The surface that the binder covered was a stretch of beta strands studded with aromatic side chains, bordered by loops at both ends of the chain. It belonged to U21-hexatoxin-Hi1a, from the spider Hadronyche infensa, and the binder was a helical miniprotein of 90 residues.

Target sequence: NRWNLGYGIPHKQVKLPNGQLCKEPGDSCSKRDECCKADDQKTYSSGCAQTWSAMEGGFVRECYICAVESSMC

Starting binder: GPHPHYLLRIFLPFLRRIFEEGPEVVGMSEENRRKFERMREVYEILEREIYGSEEEELSEETNRLLEEMSELMNSFPSLRERYERFLREN

In silico complex, binder last:
């Protein structure tokens, strides 16, 4: 489980220019613009970054949502 | 926008905590001690490179070290389980 990915932060799936829905927190990605944005974009930002995955046995890039006030975001 | 290595900045503090606790978490065999020490060496390099980088792409050397860290993490089921717990709790 990847709770620090922003799973419970409200967001909506929207259709991207390529016709696919935006990717949820935890979904595989290449660029941040593929990832769904939080409903409250003043408080939360979205990104796509590497993380270590036990399931994949390696580093993968995943979508996430984080609080903009966090020093880590 | 968010830092390009945000999730690695979570992974690295997890490892730092593990190294502060010492090698007993991976067992006392000579092989496990050597792997644990190698993990520490790789971690120290990755910490410098990742915290010092503002670029999304990492160097080839840094990517090689990430691959090595992944192999080391995969060799210790106890560390994999602790990391998954760490993510659930944080």
């Amino acid at each position: 489980n990847r709770w620090n990915l922003g799973y419970g932060i409200p967001h909506k799936q929207v259709k991207l220019p390529n016709g696919q829905l935006c990717k949820e927190p935890g979904d595989s990605c290449s660029k941040r613009d593929e990832c769904c944005k939080a409903d409250d974009q003043k408080t939360y930002s979205s990104g796509c970054a590497q993380t270590w995955s036990a399931m994949e046995g390696g580093f993968v890039r995943e979508c996430y949502i984080c609080a903009v006030e966090s020093s880590m975001c | 926008g968010p830092h390009p290595h945000y999730l690695l900045r979570i992974f690295l503090p997890f490892l730092r905590r593990i190294f502060e606790e010492g090698p007993e978490v991976v067992g006392m065999s000579e092989e496990n001690r050597r792997k644990f020490e190698r993990m520490r060496e790789v971690y120290e390099i990755l910490e410098r490179e990742i915290y010092g980088s503002e670029e999304e792409e990492l160097s080839e050397e840094t990517n090689r070290l990430l691959e090595e860290m992944s192999e080391l993490m995969n060799s210790f089921p106890s560390l994999r389980e602790r990391y998954e717990r760490f993510l659930r709790e944080n």

Every structure and every change in binding here was computed, not measured. At the start, the binder's first helix lay across target Leu5, Thr51 and Tyr64, while its third and fourth helices gathered around target Trp52 and Phe59. Each round tested one binder mutation against the running best.

Round one introduced p.Tyr6Phe in the first helix, and predicted affinity was lower. The tyrosine had rested against target Tyr64, Cys66, Met72 and Cys73. Its hydroxyl may have mattered, but the variant could not be placed reliably enough to show how.

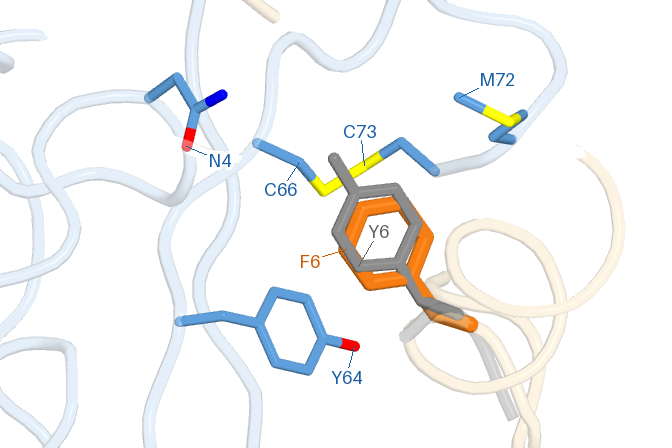
The p.Tyr6Phe site, with the old side chain gray, the new one orange, and target Asn4, Tyr64, Cys66, Met72 and Cys73 blue. Each close-up shows one of several predicted models, with close polar atoms joined by dashes; the text counts only contacts that most of the models share.

Round two, p.Arg88Glu in the fourth helix, left predicted binding about the same and was not kept. Arginine had leaned on target Asn1 and Trp3. Glutamate hydrogen-bonded to Trp3 through its backbone, an interaction that needs no particular side chain.

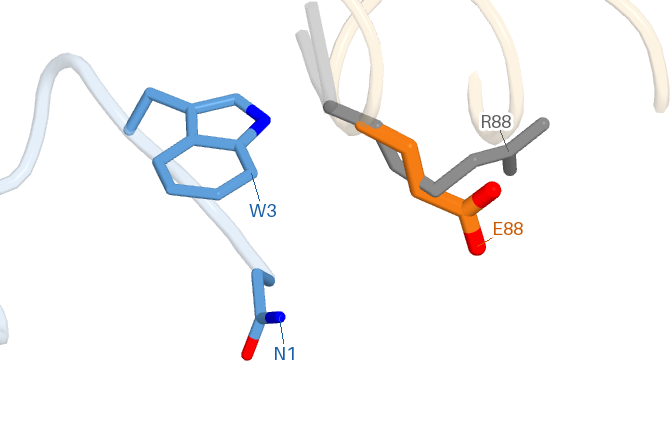
The p.Arg88Glu mutation beside target Asn1 and Trp3.

Round three brought p.Pro13Leu in the first helix. Predicted affinity was far higher, and this became the running best. Neither residue had a steady contact with the target, so contacts did not explain the gain. Proline lacks the amide hydrogen that helices use, and replacing it may have steadied this one, though the choice of replacement could also have mattered.

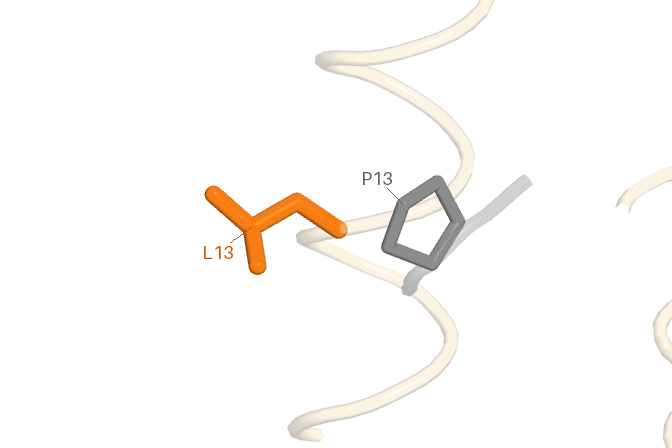
The p.Pro13Leu site, with no target residue near enough to draw.

In round four, p.Ser70Trp in the third helix was strongly disfavored by the calculation. Serine had hydrogen-bonded to target Trp52 and the backbone of target Gly57. Tryptophan kept the Gly57 bond and spread over the neighboring target residues, but lost the bond to Trp52. A small polar group apparently suited this spot better than a broad ring.

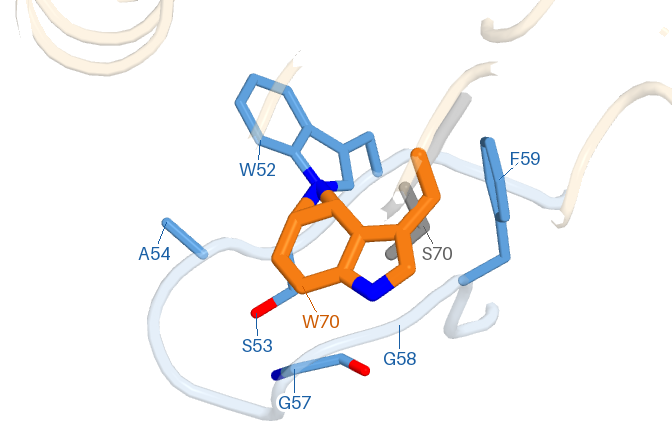
The p.Ser70Trp mutation among target Trp52, Ala54, Gly57 and Phe59.

Round five, p.Ile10His in the first helix, was predicted to improve binding and was carried forward. Isoleucine had touched target Met72 in the running best, whereas histidine reached both Met72 and Asn4. Binder Arg9 also gained a hydrogen bond to the backbone of target Ser71. A flat, polar ring plausibly suited a site between an amide and a greasy methionine.

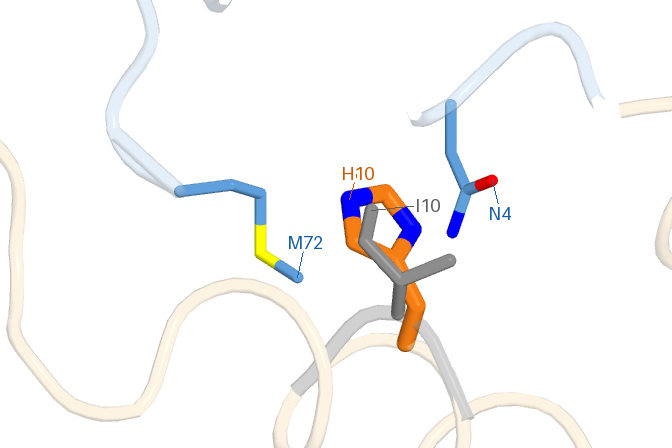
The p.Ile10His mutation with target Asn4 and Met72.

Round six tried p.Arg88Glu on this new background, and predicted affinity hardly moved. Both residues made the same backbone hydrogen bond to target Trp3, suggesting that charge mattered little here. Arginine stayed.

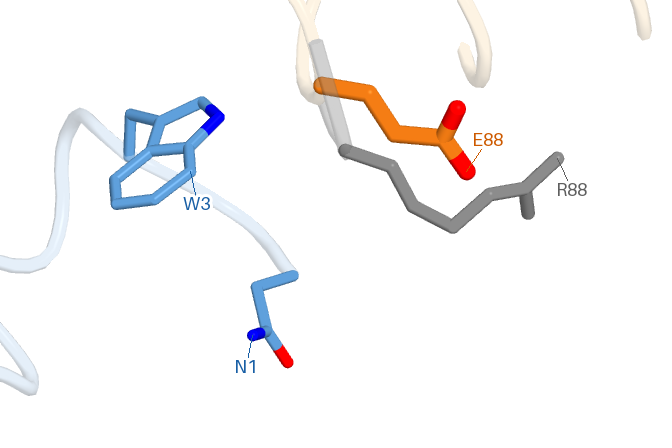
Target Asn1 and Trp3 around p.Arg88Glu.

In round seven, p.Phe11Leu in the first helix was predicted to impair binding slightly. Phenylalanine had touched target Trp52 and Phe59, while leucine kept only Phe59. Losing the contact between aromatic rings at Trp52 may have accounted for the small cost.

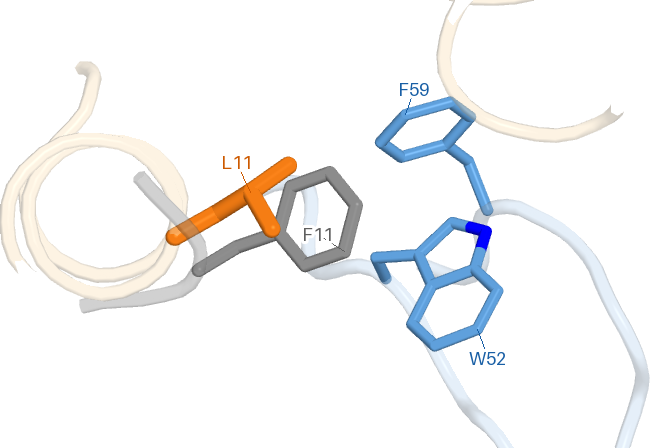
The p.Phe11Leu mutation beside target Trp52 and Phe59.

Round eight tested p.His10Leu, and predicted affinity was probably lower. Leucine met target Trp3 and Asn4 but let go of Met72, and binder His3 and Tyr6 lost hydrogen bonds to the target. Those losses might have outweighed the new packing, and histidine remained.

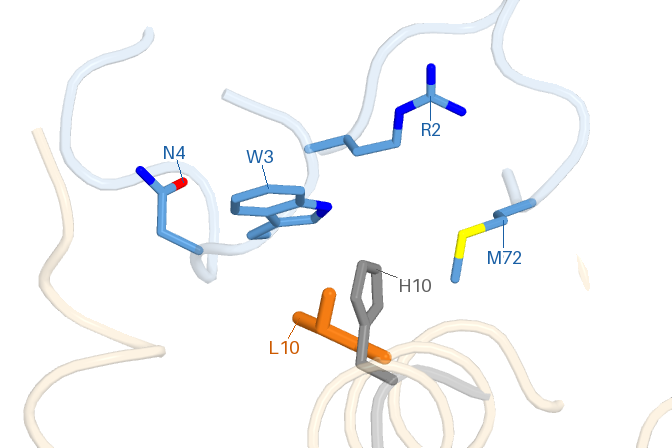
The p.His10Leu mutation with target Arg2, Trp3, Asn4 and Met72.

Round nine, p.Asn90His at the binder's C terminus, was neither favored nor disfavored by the calculation. Asparagine had only grazed target Trp3 and Asn4, and histidine settled against Trp3. Closer contact at a presumably mobile chain end seemed to add little, and the mutation was dropped.

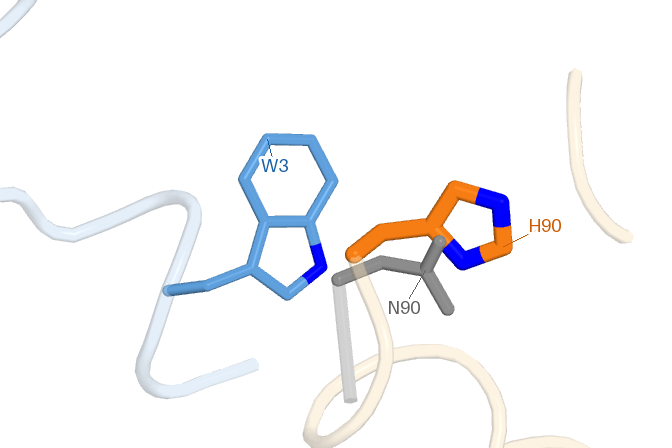
The p.Asn90His mutation next to target Trp3.

With p.Arg80Lys in the fourth helix, round ten left predicted binding essentially unchanged. Lysine preserved the contact with target Trp52 and added one with Ala54. Either long, positively charged side chain appeared adequate, and the running best kept arginine.

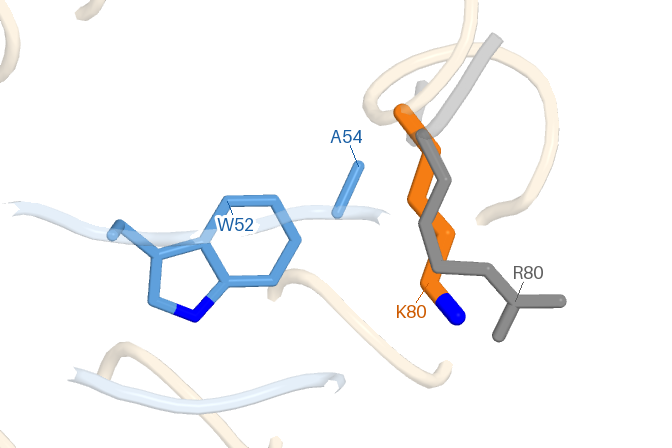
The p.Arg80Lys mutation near target Trp52 and Ala54.

In round eleven, p.Leu7Phe in the first helix was favored by the calculation and joined the running best. Leucine had sat among target Leu5, Ala49, Thr51 and Tyr64. Phenylalanine held all of these and extended to target Asn4, Gln50 and Glu62. The larger nonpolar ring probably filled this patch more completely, although binder Phe11 lost touch with target Phe59.

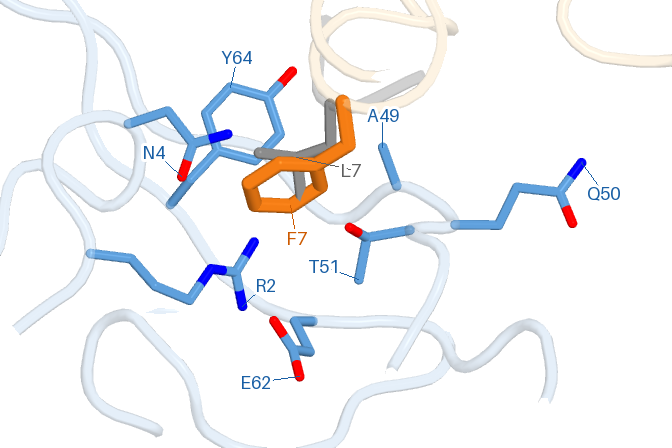
The p.Leu7Phe mutation among target Asn4, Ala49, Gln50, Thr51, Glu62 and Tyr64.

Round twelve introduced p.Leu13Arg, and predicted affinity was far lower. Leucine had no lasting target contact, and the arginine variant gave no dependable bound structure, leaving the cause unclear. Arginine is comfortable in helices, so avoiding proline was evidently only part of what this position needed.

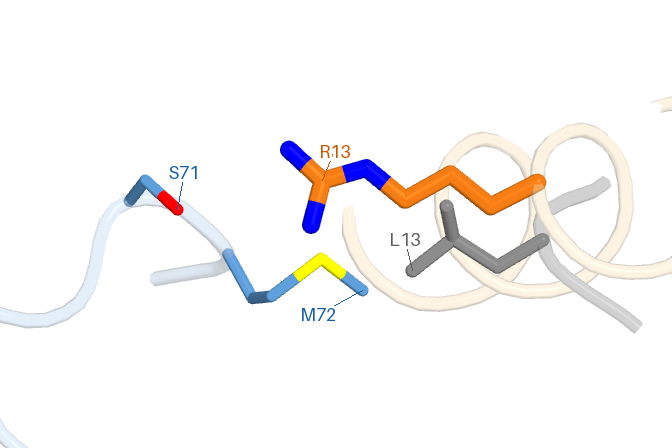
The p.Leu13Arg site with target Ser71 and Met72.

Round thirteen applied p.His10Leu with binder Phe7 now present, and it was predicted to impair binding severely. Histidine had spanned target Trp3, Asn4 and Met72, but leucine retained only Met72. Binder Tyr6 and Phe7 also lost their hold on target Asn4, suggesting that histidine helped seat the target's N-terminal segment.

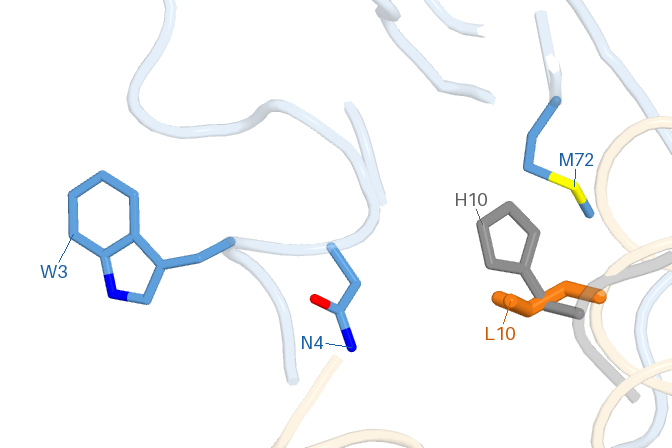
Target Trp3, Asn4 and Met72 around p.His10Leu.

Round fourteen, p.Tyr83His in the fourth helix, was heavily disfavored by the calculation. Tyrosine had lain against target Trp52. The smaller, more polar ring may have covered that tryptophan poorly, but the modelled complex was too uncertain to tell.

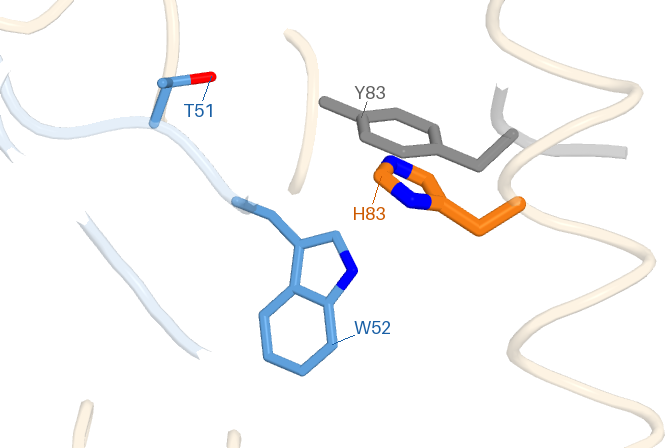
The p.Tyr83His site beside target Thr51 and Trp52.

In round fifteen, p.Phe7Arg gave a much lower predicted affinity. Arginine formed a hydrogen bond with target Thr51 and a salt bridge with target Glu62, while giving up the ring's contacts with Asn4 and Gln50. The new bonds probably failed to repay the cost of taking a charge out of water and into a partly hydrophobic patch.

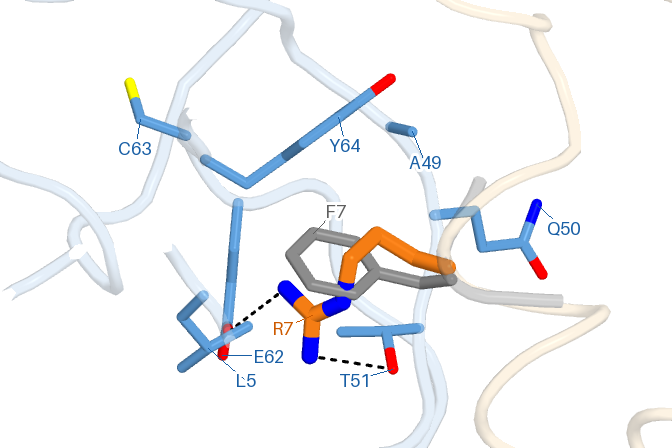
The p.Phe7Arg mutation among target Leu5, Ala49, Thr51, Glu62 and Tyr64.

Round sixteen tested p.Phe7Tyr, which was predicted to impair binding greatly. Tyrosine kept most of the ring's contacts and hydrogen-bonded to the backbone of target Cys63, but touched target Asn1 in place of Asn4. Binder Leu87 also lost its backbone pairing with target Trp3. Accommodating the hydroxyl may have disturbed the target's N terminus. As with arginine, an added polar bond was no guarantee of a predicted gain.

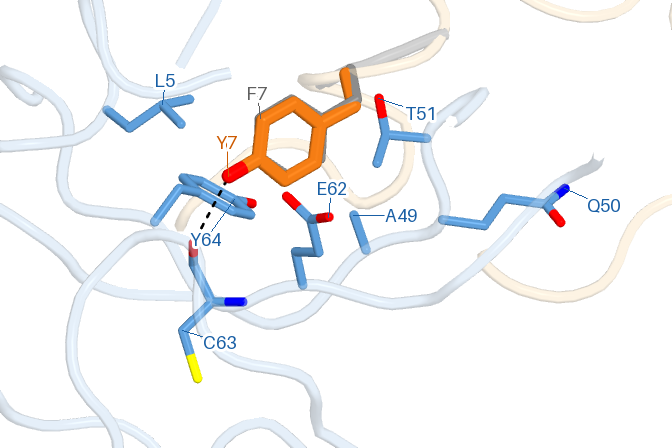
The p.Phe7Tyr mutation with target Leu5, Thr51, Glu62, Cys63 and Tyr64.

In round seventeen, p.His10Phe was slightly disfavored by the calculation. Phenylalanine kept target Asn4 and Met72 but lost Trp3. Its cost was much smaller than leucine's on the same background, suggesting that a flat ring bridging Asn4 and Met72 supplied most of what histidine offered.

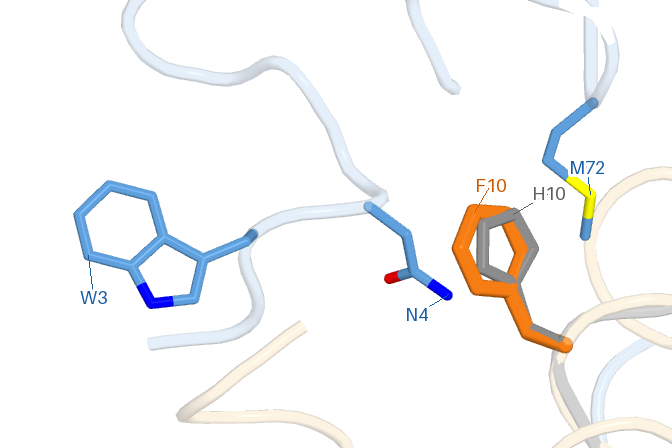
The p.His10Phe mutation beside target Trp3, Asn4 and Met72.

The best design overall was p.Leu7Phe + p.Ile10His + p.Pro13Leu, with a confidently modelled interface and a predicted affinity far higher than at the start.

Final binder: GPHPHYFLRHFLLFLRRIFEEGPEVVGMSEENRRKFERMREVYEILEREIYGSEEEELSEETNRLLEEMSELMNSFPSLRERYERFLREN

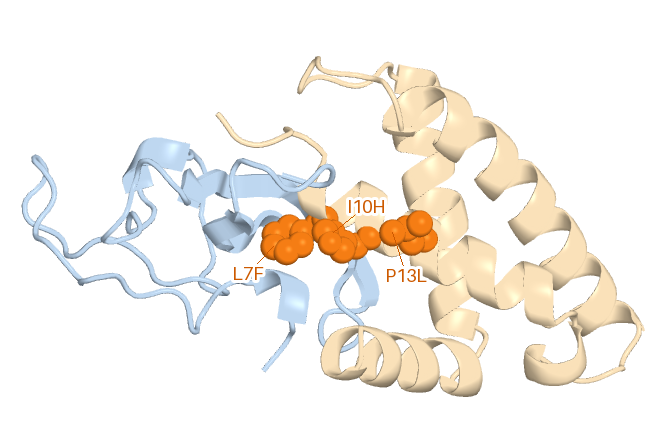
The whole final complex, with the target pale blue, the binder pale orange, and the side chains of p.Leu7Phe + p.Ile10His + p.Pro13Leu as orange spheres.

What the predictions favored against this target was a first helix rich in rings. Binder position 7 called for phenylalanine on the patch around target Leu5, Thr51 and Tyr64. Position 10 did best with histidine between target Asn4 and Met72, position 6 preferred tyrosine to phenylalanine, and position 11 mildly preferred phenylalanine to leucine. Position 13 favored leucine despite having no steady contact. Around target Trp52, the binder fared best with a small hydrogen-bonding serine at 70 and a tyrosine at 83, while the swaps at 80, 88 and 90 made little difference.

The predictions argued against a charge or hydroxyl at binder position 7, aliphatic side chains at 10, proline or arginine at 13, a bulky ring at 70 and histidine at 83.